Side-chain changes in a minibinder against HI_0357

A loop tryptophan, set between an asparagine and a serine, was the most distinctive residue of the site studied on the putative thiamine biosynthesis protein HI_0357 of Haemophilus influenzae. All structures and binding outcomes described here were computed, and none was tested by experiment.

Target sequence: MKTIIRYFSFVMGLMLTLPSFAKEKISIMLDWYVNPDHAAIIVAQQKGFFEKNNLEVEIIEPADPALPPKLAAAEKVDLAVSYQPQLYQQVAEGLPLVRVGSLISNPLNSVVVLKKSNLKSLADLKGKKVGYSVSGFEDGLLDTMLHSIGLSNKDVELVNVNWSLSPSLLTGQVDAVIGAFRNFELNQLALEKQEGIAFFPEQYGVPAYDELILVANKNSVTDKKTSAFLTALEQATSYLQAHPNEAWQAFVSYKPNELNTPLNQLAWKDTLPFLANKPRQLDAKRYQQMAEFMQQKGLIPKALALKEYAVEIE

Starting 65-residue minibinder: MTPEEALESAKKIVEEGKYTYDTQIYMIRAQIKRIDKAGDKYPELRKEAVRVLERVRRKLAKSLQ

Modelled complex:
């Protein structure tokens, strides 16, 4: 009787002492509506990589692309998707932000024209209307590209098209747009039976940069929760690169009526080469080079030290 | 452009049918963003614009079957 009771108590004690893994909750606000640029996050959700890393993730679409880093700085969300060039501006303005990882480790931004316009070089933009949406950065990006060929923004007419990038080209409201993503707007034009021609900033004097980054509040970011999130993204990215058709099905299953579209299907193929395969990796030289470039262009007042805006989470 | 004009533009995009459903969705999303720039003052206009968007999404989904 006593030996059986001790064995039963020991087994009950072992069952009661088994680790109870309460999932860590984390919120992430995206920069836009869900699209293939967010593939790592959505695949991590749909294939269970967040759950495997003991995370419960709330994925939030923003009302405005300018809001997510502000909400992360205000601790209204744990993580935000943002852009490497804007990080320097926001930290220089005193927002308590830190870059913790990347989703897209290459530029996607471009100047796009319609092929039928016969604008075959960046120099042909002289005297033309160029649409933009993000004041400060997109017009600064365009100005840098134009300077590389002996022109400037003074040689073009800037028009705020307020996120209507491809439509403003299709209607003839503008002759070119800056802020078009090479994996999206070209495919959107192709679906309208129009060929776009893209001019890439990194070929016209702009240092290479990460188009989509992850930012957090510098003072409240936790290494353990953030590391688990980044590990899940790495696992999801490895999966999707190895199994792109299966990963596409997982991606669209998140919101089938919204995501299963010809545009997203075309963009899926074009997006995979640009994904950050090691989301946590921090290329210190590239980040410092972009900071120096932005200071030289007057886009920030000083090139901040790396530790003021970035951390490599282990 | 006013929030009322943005909603009317979203409806006109669908009525004219000039572009593919993918492009119509993109254009209607831009109109919804214009309503959102006015803040939370126009919730009924926003709801109606979202209904227009969802109608086009359903048409696209049906066209792929």
């Amino acid at each position: 009787m006593k030996t059986i009771i001790r064995y039963f108590s020991f087994v009950m004690g072992l069952m009661l002492t088994l680790p109870s893994f309460a999932k860590e909750k984390i919120s992430i606000m995206l920069d836009w509506y869900v699209n293939p640029d967010h593939a790592a996050i959505i695949v991590a959700q749909q294939k269970g990589f967040f759950e495997k890393n003991n995370l419960e993730v709330e994925i939030i679409e923003p009302a405005d692309p300018a809001l997510p880093p502000k909400l992360a700085a205000a601790e209204k969300v744990d993580l935000a998707v943002s852009y490497q060039p804007q990080l320097y501006q926001q930290v220089a303005e005193g927002l308590p932000l830190v870059r913790v990882g990347s989703l897209i480790s290459n530029p996607l931004n471009s100047v796009v024209v319609l092929k039928k316009s016969n604008l075959k070089s960046l120099a042909d933009l002289k005297g033309k209307k160029v649409g933009y949406s993000v004041s400060g950065f997109e017009d600064g990006l365009l100005d840098t590209m134009l300077h590389s060929i002996g022109l400037s923004n003074k040689d073009v007419e800037l028009v705020n098209v307020n996120w209507s990038l491809s439509p403003s080209l299709l209607t003839g409201q503008v002759d070119a747009v800056i802020g078009a993503f090479r994996n999206f707007e070209l495919n959107q034009l192709a679906l309208e039976k129009q060929e776009g021609i893209a001019f890439f900033p990194e070929q016209y004097g702009v240092p290479a940069y990460d188009e989509l980054i992850l930012v957090a509040n510098k003072n409240s970011v936790t290494d353990k929760k953030t590391s688990a999130f980044l590990t899940a993204l790495e696992q999801a990215t490895s999966y999707l690169q190895a199994h792109p058709n299966e990963a596409w099905q997982a991606f669209v299953s998140y919101k089938p009526n919204e995501l299963n579209t010809p545009l997203n299907q075309l963009a899926w193929k074009d997006t995979l080469p640009f994904l950050a395969n090691k989301p946590r990796q921090l290329d210190a030289k590239r980040y410092q080079q972009m900071a120096e470039f932005m200071q030289q262009k007057g886009l920030i007042p000083k090139a901040l030290a790396l530790k003021e805006y970035a951390v490599e989470i282990e | 452009m006013t929030p009322e004009e943005a909603l009317e533009s979203a409806k006109k995009i669908v009525e004219e049918g000039k572009y593919t459903y993918d492009t119509q969705i993109y254009m209607i999303r831009a109109q919804i963003k214009r309503i959102d720039k006015a803040g939370d003052k126009y919730p009924e206009l926003r709801k109606e614009a979202v209904r227009v968007l969802e109608r086009v999404r359903r048409k696209l989904a049906k066209s792929l079957q």

The binder's second helix ran from target Glu192, past the loop bearing that tryptophan, Trp163, to target Trp32 and Tyr33. Its third helix lay against target Glu258, Thr261 and Pro262. Each variant was made from the baseline, meaning the best design up to that point, and compared with it.

1. K33Q with D36S raised predicted affinity. Binder Lys33 had rested against target Trp32 and Tyr33 and hydrogen-bonded to the backbone of Pro62 and Ala63, whereas Gln33 lay against Pro65. Binder Ser36 bonded to the Ala63 backbone, which Asp36 had only grazed, and binder Arg29 lost its salt bridge to target Glu258. A small neutral hydroxyl may have suited this loop better than a carboxylate, but neither change was tested alone. Both entered the baseline.

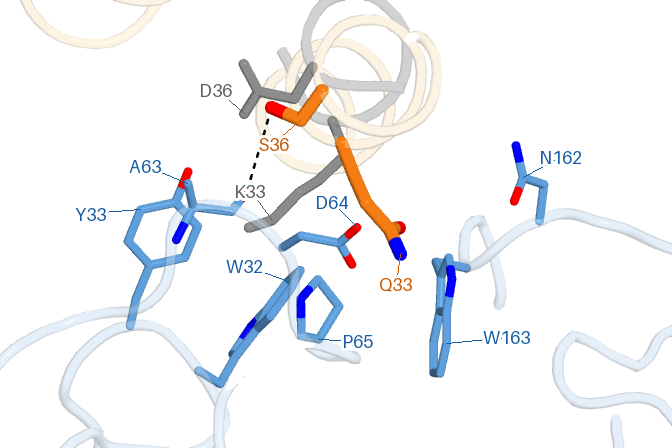
K33Q and D36S near target Trp32, Tyr33, Ala63 and Pro65, with old side chains in gray, new ones in orange and target residues in blue. In every panel, a dashed line is a polar contact in that particular model; the description keeps to bonds found in a majority of the models.

2. M27L, R34Q and R57D together had a strongly negative predicted effect. In the baseline, binder Met27 touched target Pro167, Arg34 hydrogen-bonded to target Ser164 and the Val161 backbone, and Arg57 formed a salt bridge with target Glu258. The variant could not be placed reliably, so its contacts were unknown. Repulsion between Asp57 and Glu258 was one possible cause. The baseline stood.

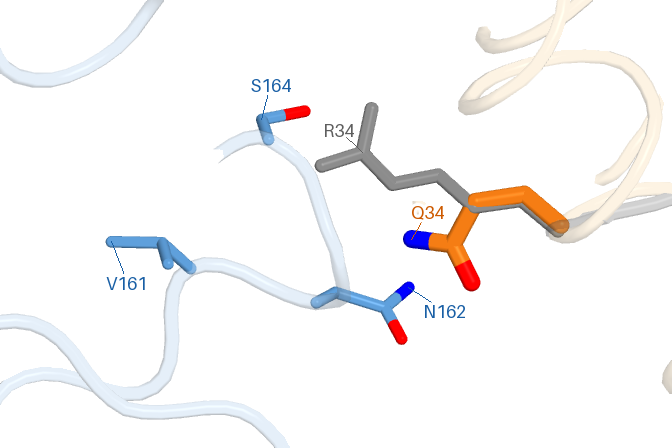
R34Q, overlaid on the earlier design's pose, beside target Val161, Asn162 and Ser164.

3. With T23I, predicted affinity fell. Binder Thr23 had hydrogen-bonded to target Glu192. Isoleucine touched both Glu192 and Gln188 but had no hydroxyl to offer, and binder Tyr26 lost its contact with Gln188. The added nonpolar surface apparently did not repay the loss of a partner for the carboxylate, and threonine was kept.

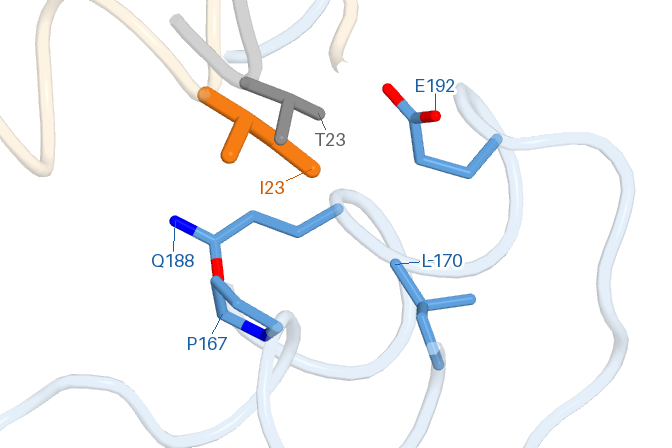
T23I among target Pro167, Leu170, Gln188 and Glu192.

4. The predicted effect of L60A was negative. Binder Leu60 had nestled against target Thr261 and Pro262, while alanine made no lasting contact. A methyl group was probably too short to cover the proline ring, so leucine stayed.

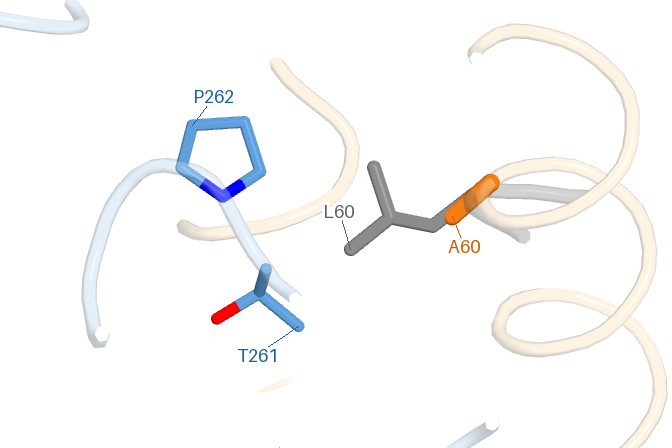
L60A opposite target Thr261 and Pro262.

5. Pairing T23S with A30S lowered predicted affinity. Binder Ser23 preserved both the hydrogen bond and the packing with target Glu192. Binder Ala30 had brushed target Asn162, Trp163 and Ser164, and Ser30 brushed only Trp163. These small differences did not explain the result, and neither change was retained.

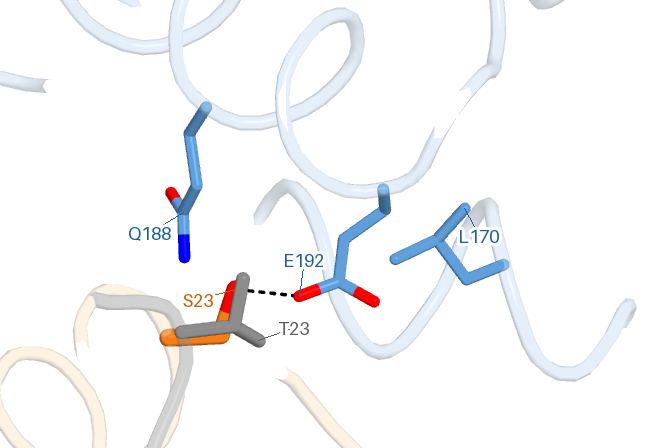
T23S beside target Leu170, Gln188 and Glu192.

6. R29K had a positive predicted effect. Arginine and lysine at this binder position both lay against target Tyr33, so the contacts offered no clear reason. Lysine keeps the charge with a smaller end group and may have fitted more easily beside the ring. Lys29 joined the baseline.

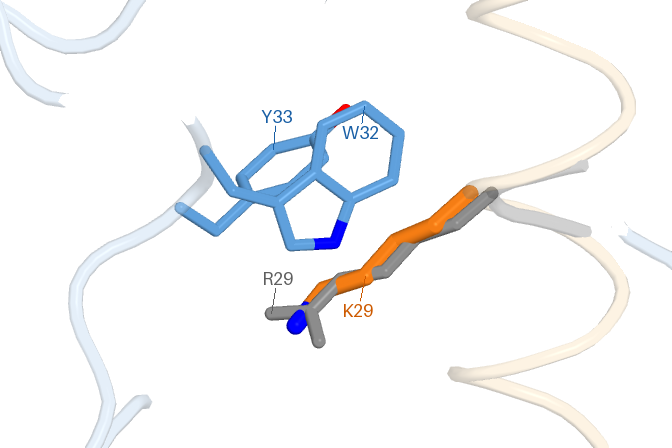
R29K next to target Trp32 and Tyr33.

7. When Y19F and D22V were combined, predicted affinity fell. Binder Phe19 added target Pro167 and Thr171 to the tyrosine's contacts with Leu170 and Glu192. Binder Val22 stayed against target Pro262 and Leu263 but lost the aspartate's contact with Leu191 and its hydrogen bond to the Leu263 backbone. Binder Tyr26 also lost packing against target Pro167 and Glu185, although binder Lys29 and Gln33 gained hydrogen bonds. The loss at position 22 plausibly outweighed the gains, but the pair left this unresolved. Both changes were dropped.

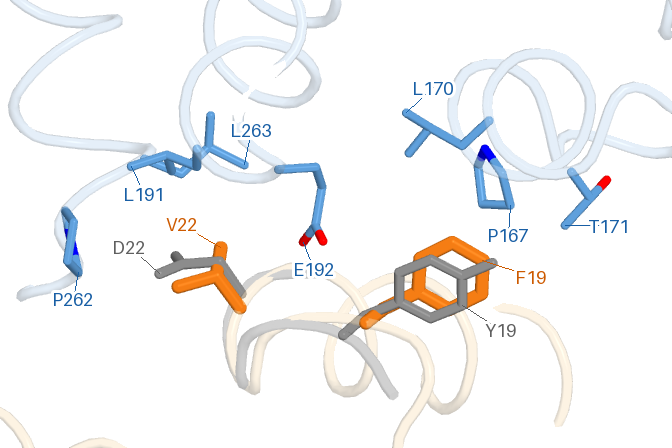
D22V and Y19F with target Pro167, Leu170, Thr171, Leu191, Glu192, Pro262 and Leu263.

8. For D22E, Q33K and S36D, the joint predicted effect was negative. Binder Glu22 kept the backbone bond to target Leu263 but no longer touched Pro262, and neither did binder Leu60. Binder Lys33 added contact with target Tyr33 and a bond to the Pro62 backbone, while Asp36 lay against target Ala63, as serine did in this baseline. Poorer coverage of Pro262 or the returning charge at position 36 could have been responsible. The baseline was unchanged.

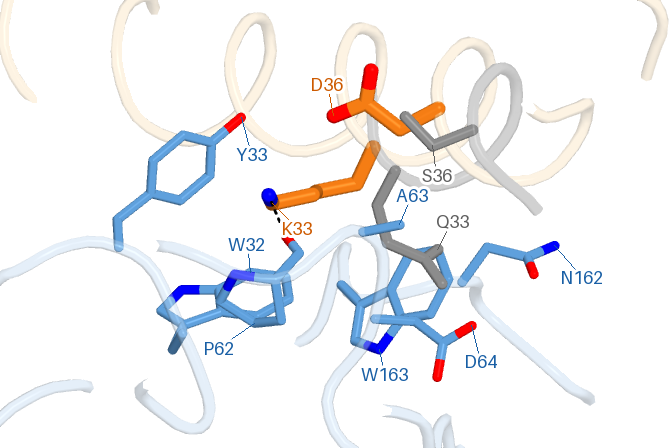
Q33K and S36D near target Trp32, Tyr33, Pro62, Ala63 and Trp163.

9. L60F brought a steep fall in predicted affinity. The binder's phenylalanine only skimmed target Asn260 and Pro262, where leucine had fitted against Thr261 and Pro262. Binder Tyr21 and Asp22 picked up contacts with Thr261, but Asp22 left Pro262, and binder Tyr26 lost its hydrogen bond and packing with target Glu185. The ring seemed to have shifted the wider interface. Together with L60A, this suggested a need for intermediate size, and Leu60 remained.

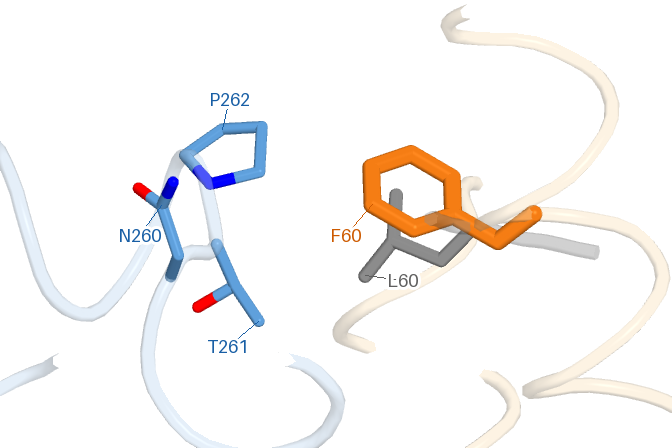
L60F facing target Asn260, Thr261 and Pro262.

10. The predicted effect of D22A was strongly negative. Binder Asp22 had touched target Leu191, Pro262 and Leu263 and hydrogen-bonded to the Leu263 backbone, whereas alanine scarcely reached Leu191. A carboxylate can accept a bond from an exposed backbone amide, which probably helped fix the helix against this loop. Aspartate was retained.

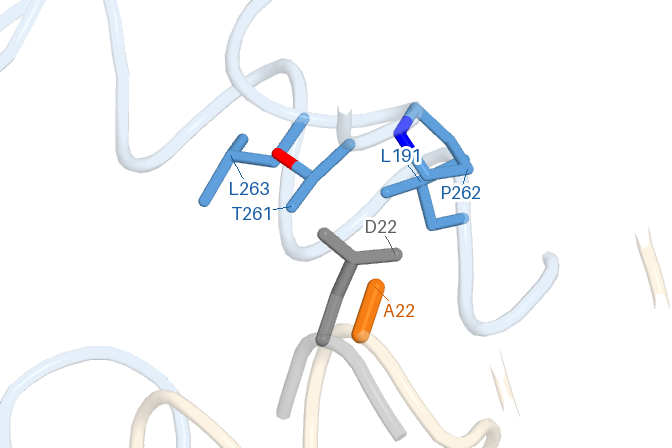
D22A among target Leu191, Thr261, Pro262 and Leu263.

11. T23S with R34N lowered predicted affinity. Binder Ser23 again held its contacts with target Glu192. Binder Arg34 had bonded to target Ser164 and the backbone of Val161 and Asn162, but the shorter asparagine kept only the Asn162 bond. Binder Glu54 also came close to the like-charged target Glu258. Reduced reach was a plausible cause, although a cost from Ser23 could not be excluded. The variant was set aside.

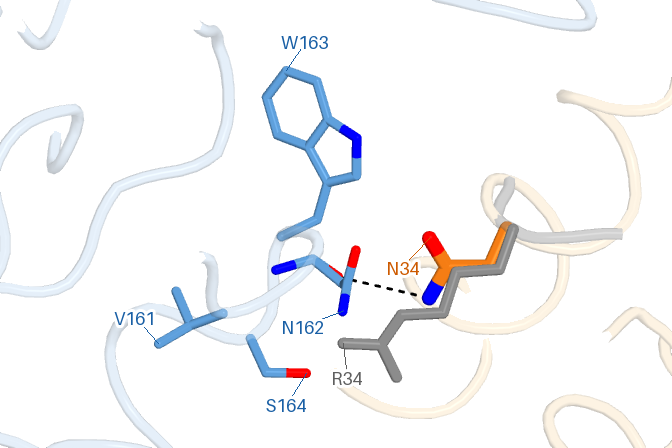
R34N along target Val161, Asn162, Trp163 and Ser164.

12. After Y26F, predicted affinity fell. The binder's ring still met target Pro167 and Gln188 and now touched Trp163, but its hydrogen bond and packing with Glu185 were gone. Binder Arg34 also lost its bond to target Ser164. Since only a hydroxyl had been removed, its link to Glu185 appeared to matter, and Tyr26 stayed.

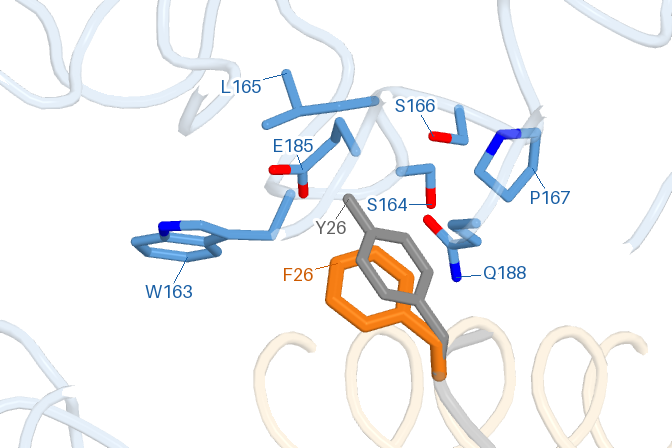
Y26F surrounded by target Trp163, Pro167, Glu185 and Gln188.

13. T23K and R57N together sent predicted affinity sharply down. No dependable binding arrangement emerged. The changes removed the binder hydroxyl that had bonded to target Glu192 and the positive charge that had paired with target Glu258, but without new contacts to inspect, the loss could not be assigned to either. Neither was carried forward.

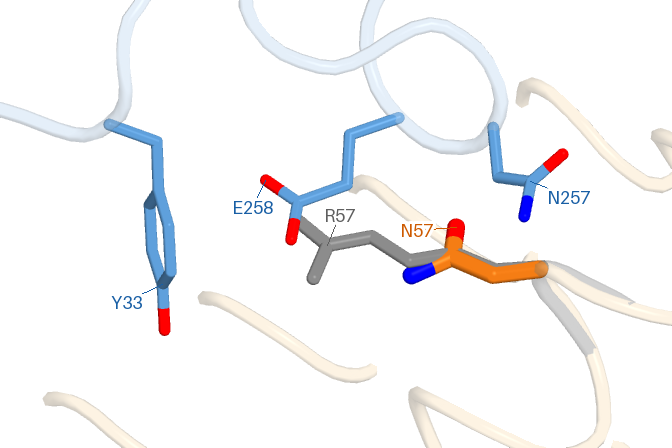
R57N, superimposed on the earlier design's pose, near target Tyr33, Asn257 and Glu258.

14. With M27E, Q33K and R57Q, predicted affinity rose. Binder Glu27 exchanged methionine's contact with target Pro167 for a hydrogen bond to Ser164, which binder Arg34 relinquished. Binder Lys33 kept glutamine's contacts with target Trp32 and Trp163 and added Pro65. Binder Gln57 remained against target Glu258 without a salt bridge, suggesting that the charge pair was dispensable here. Binder Ser36 also gained contact with target Asp64, and binder Arg46 touched target Ala63 and bonded to its backbone. No single change could be credited, and all three were kept.

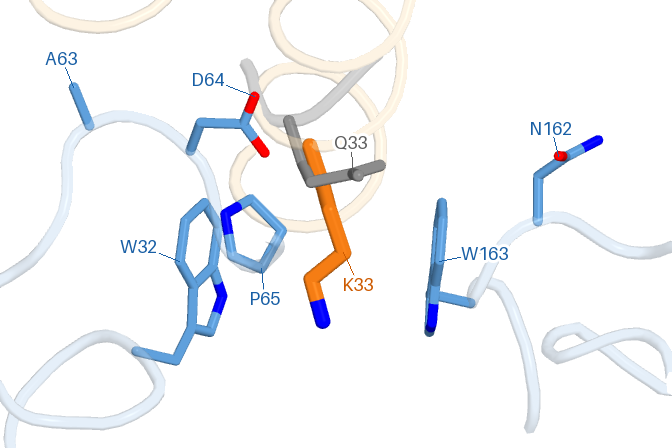
Q33K among target Trp32, Ala63, Asp64, Pro65 and Trp163.

Variant 14 was the best design overall, with predicted affinity far above that of the start. Its net changes were M27E, R29K, D36S and R57Q, since position 33 had returned to lysine.

Final sequence: MTPEEALESAKKIVEEGKYTYDTQIYEIKAQIKRISKAGDKYPELRKEAVRVLERVQRKLAKSLQ

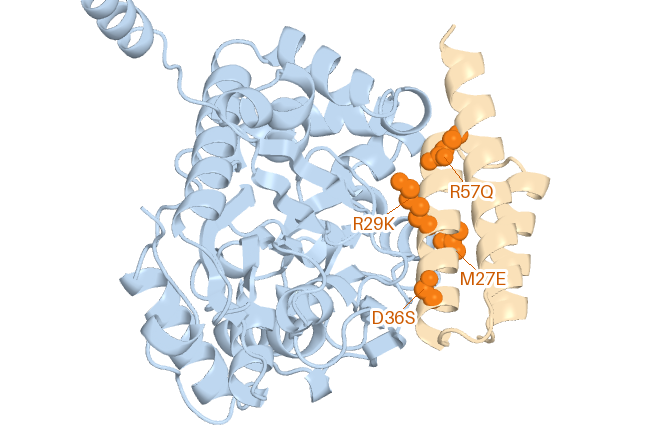
The final complex, with the target in pale blue, the binder in pale orange and side chains that differ from the start as orange spheres.

The predictions most clearly favored four binder residues, each tested by a single change: Asp22 for the target's Leu263 backbone, Thr23 as a hydroxyl partner for Glu192, Tyr26 with its ring on Pro167 and hydroxyl on Glu185, and Leu60 as a medium-sized aliphatic cover for Thr261 and Pro262. They also preferred lysine to arginine at position 29, beside target Tyr33. Support for Glu27 near target Ser164, Ser36 near Ala63, a long donor at 34, and lysine or glutamine at 33 came only from combined changes. The same held at position 57, where arginine and glutamine were accommodated, while the shorter aspartate and asparagine appeared only in variants that fared much worse. Overall, the predictions argued against stripping hydrogen-bonding groups from positions 22, 23 and 26, and against either shrinking Leu60 or replacing it with a bulky ring.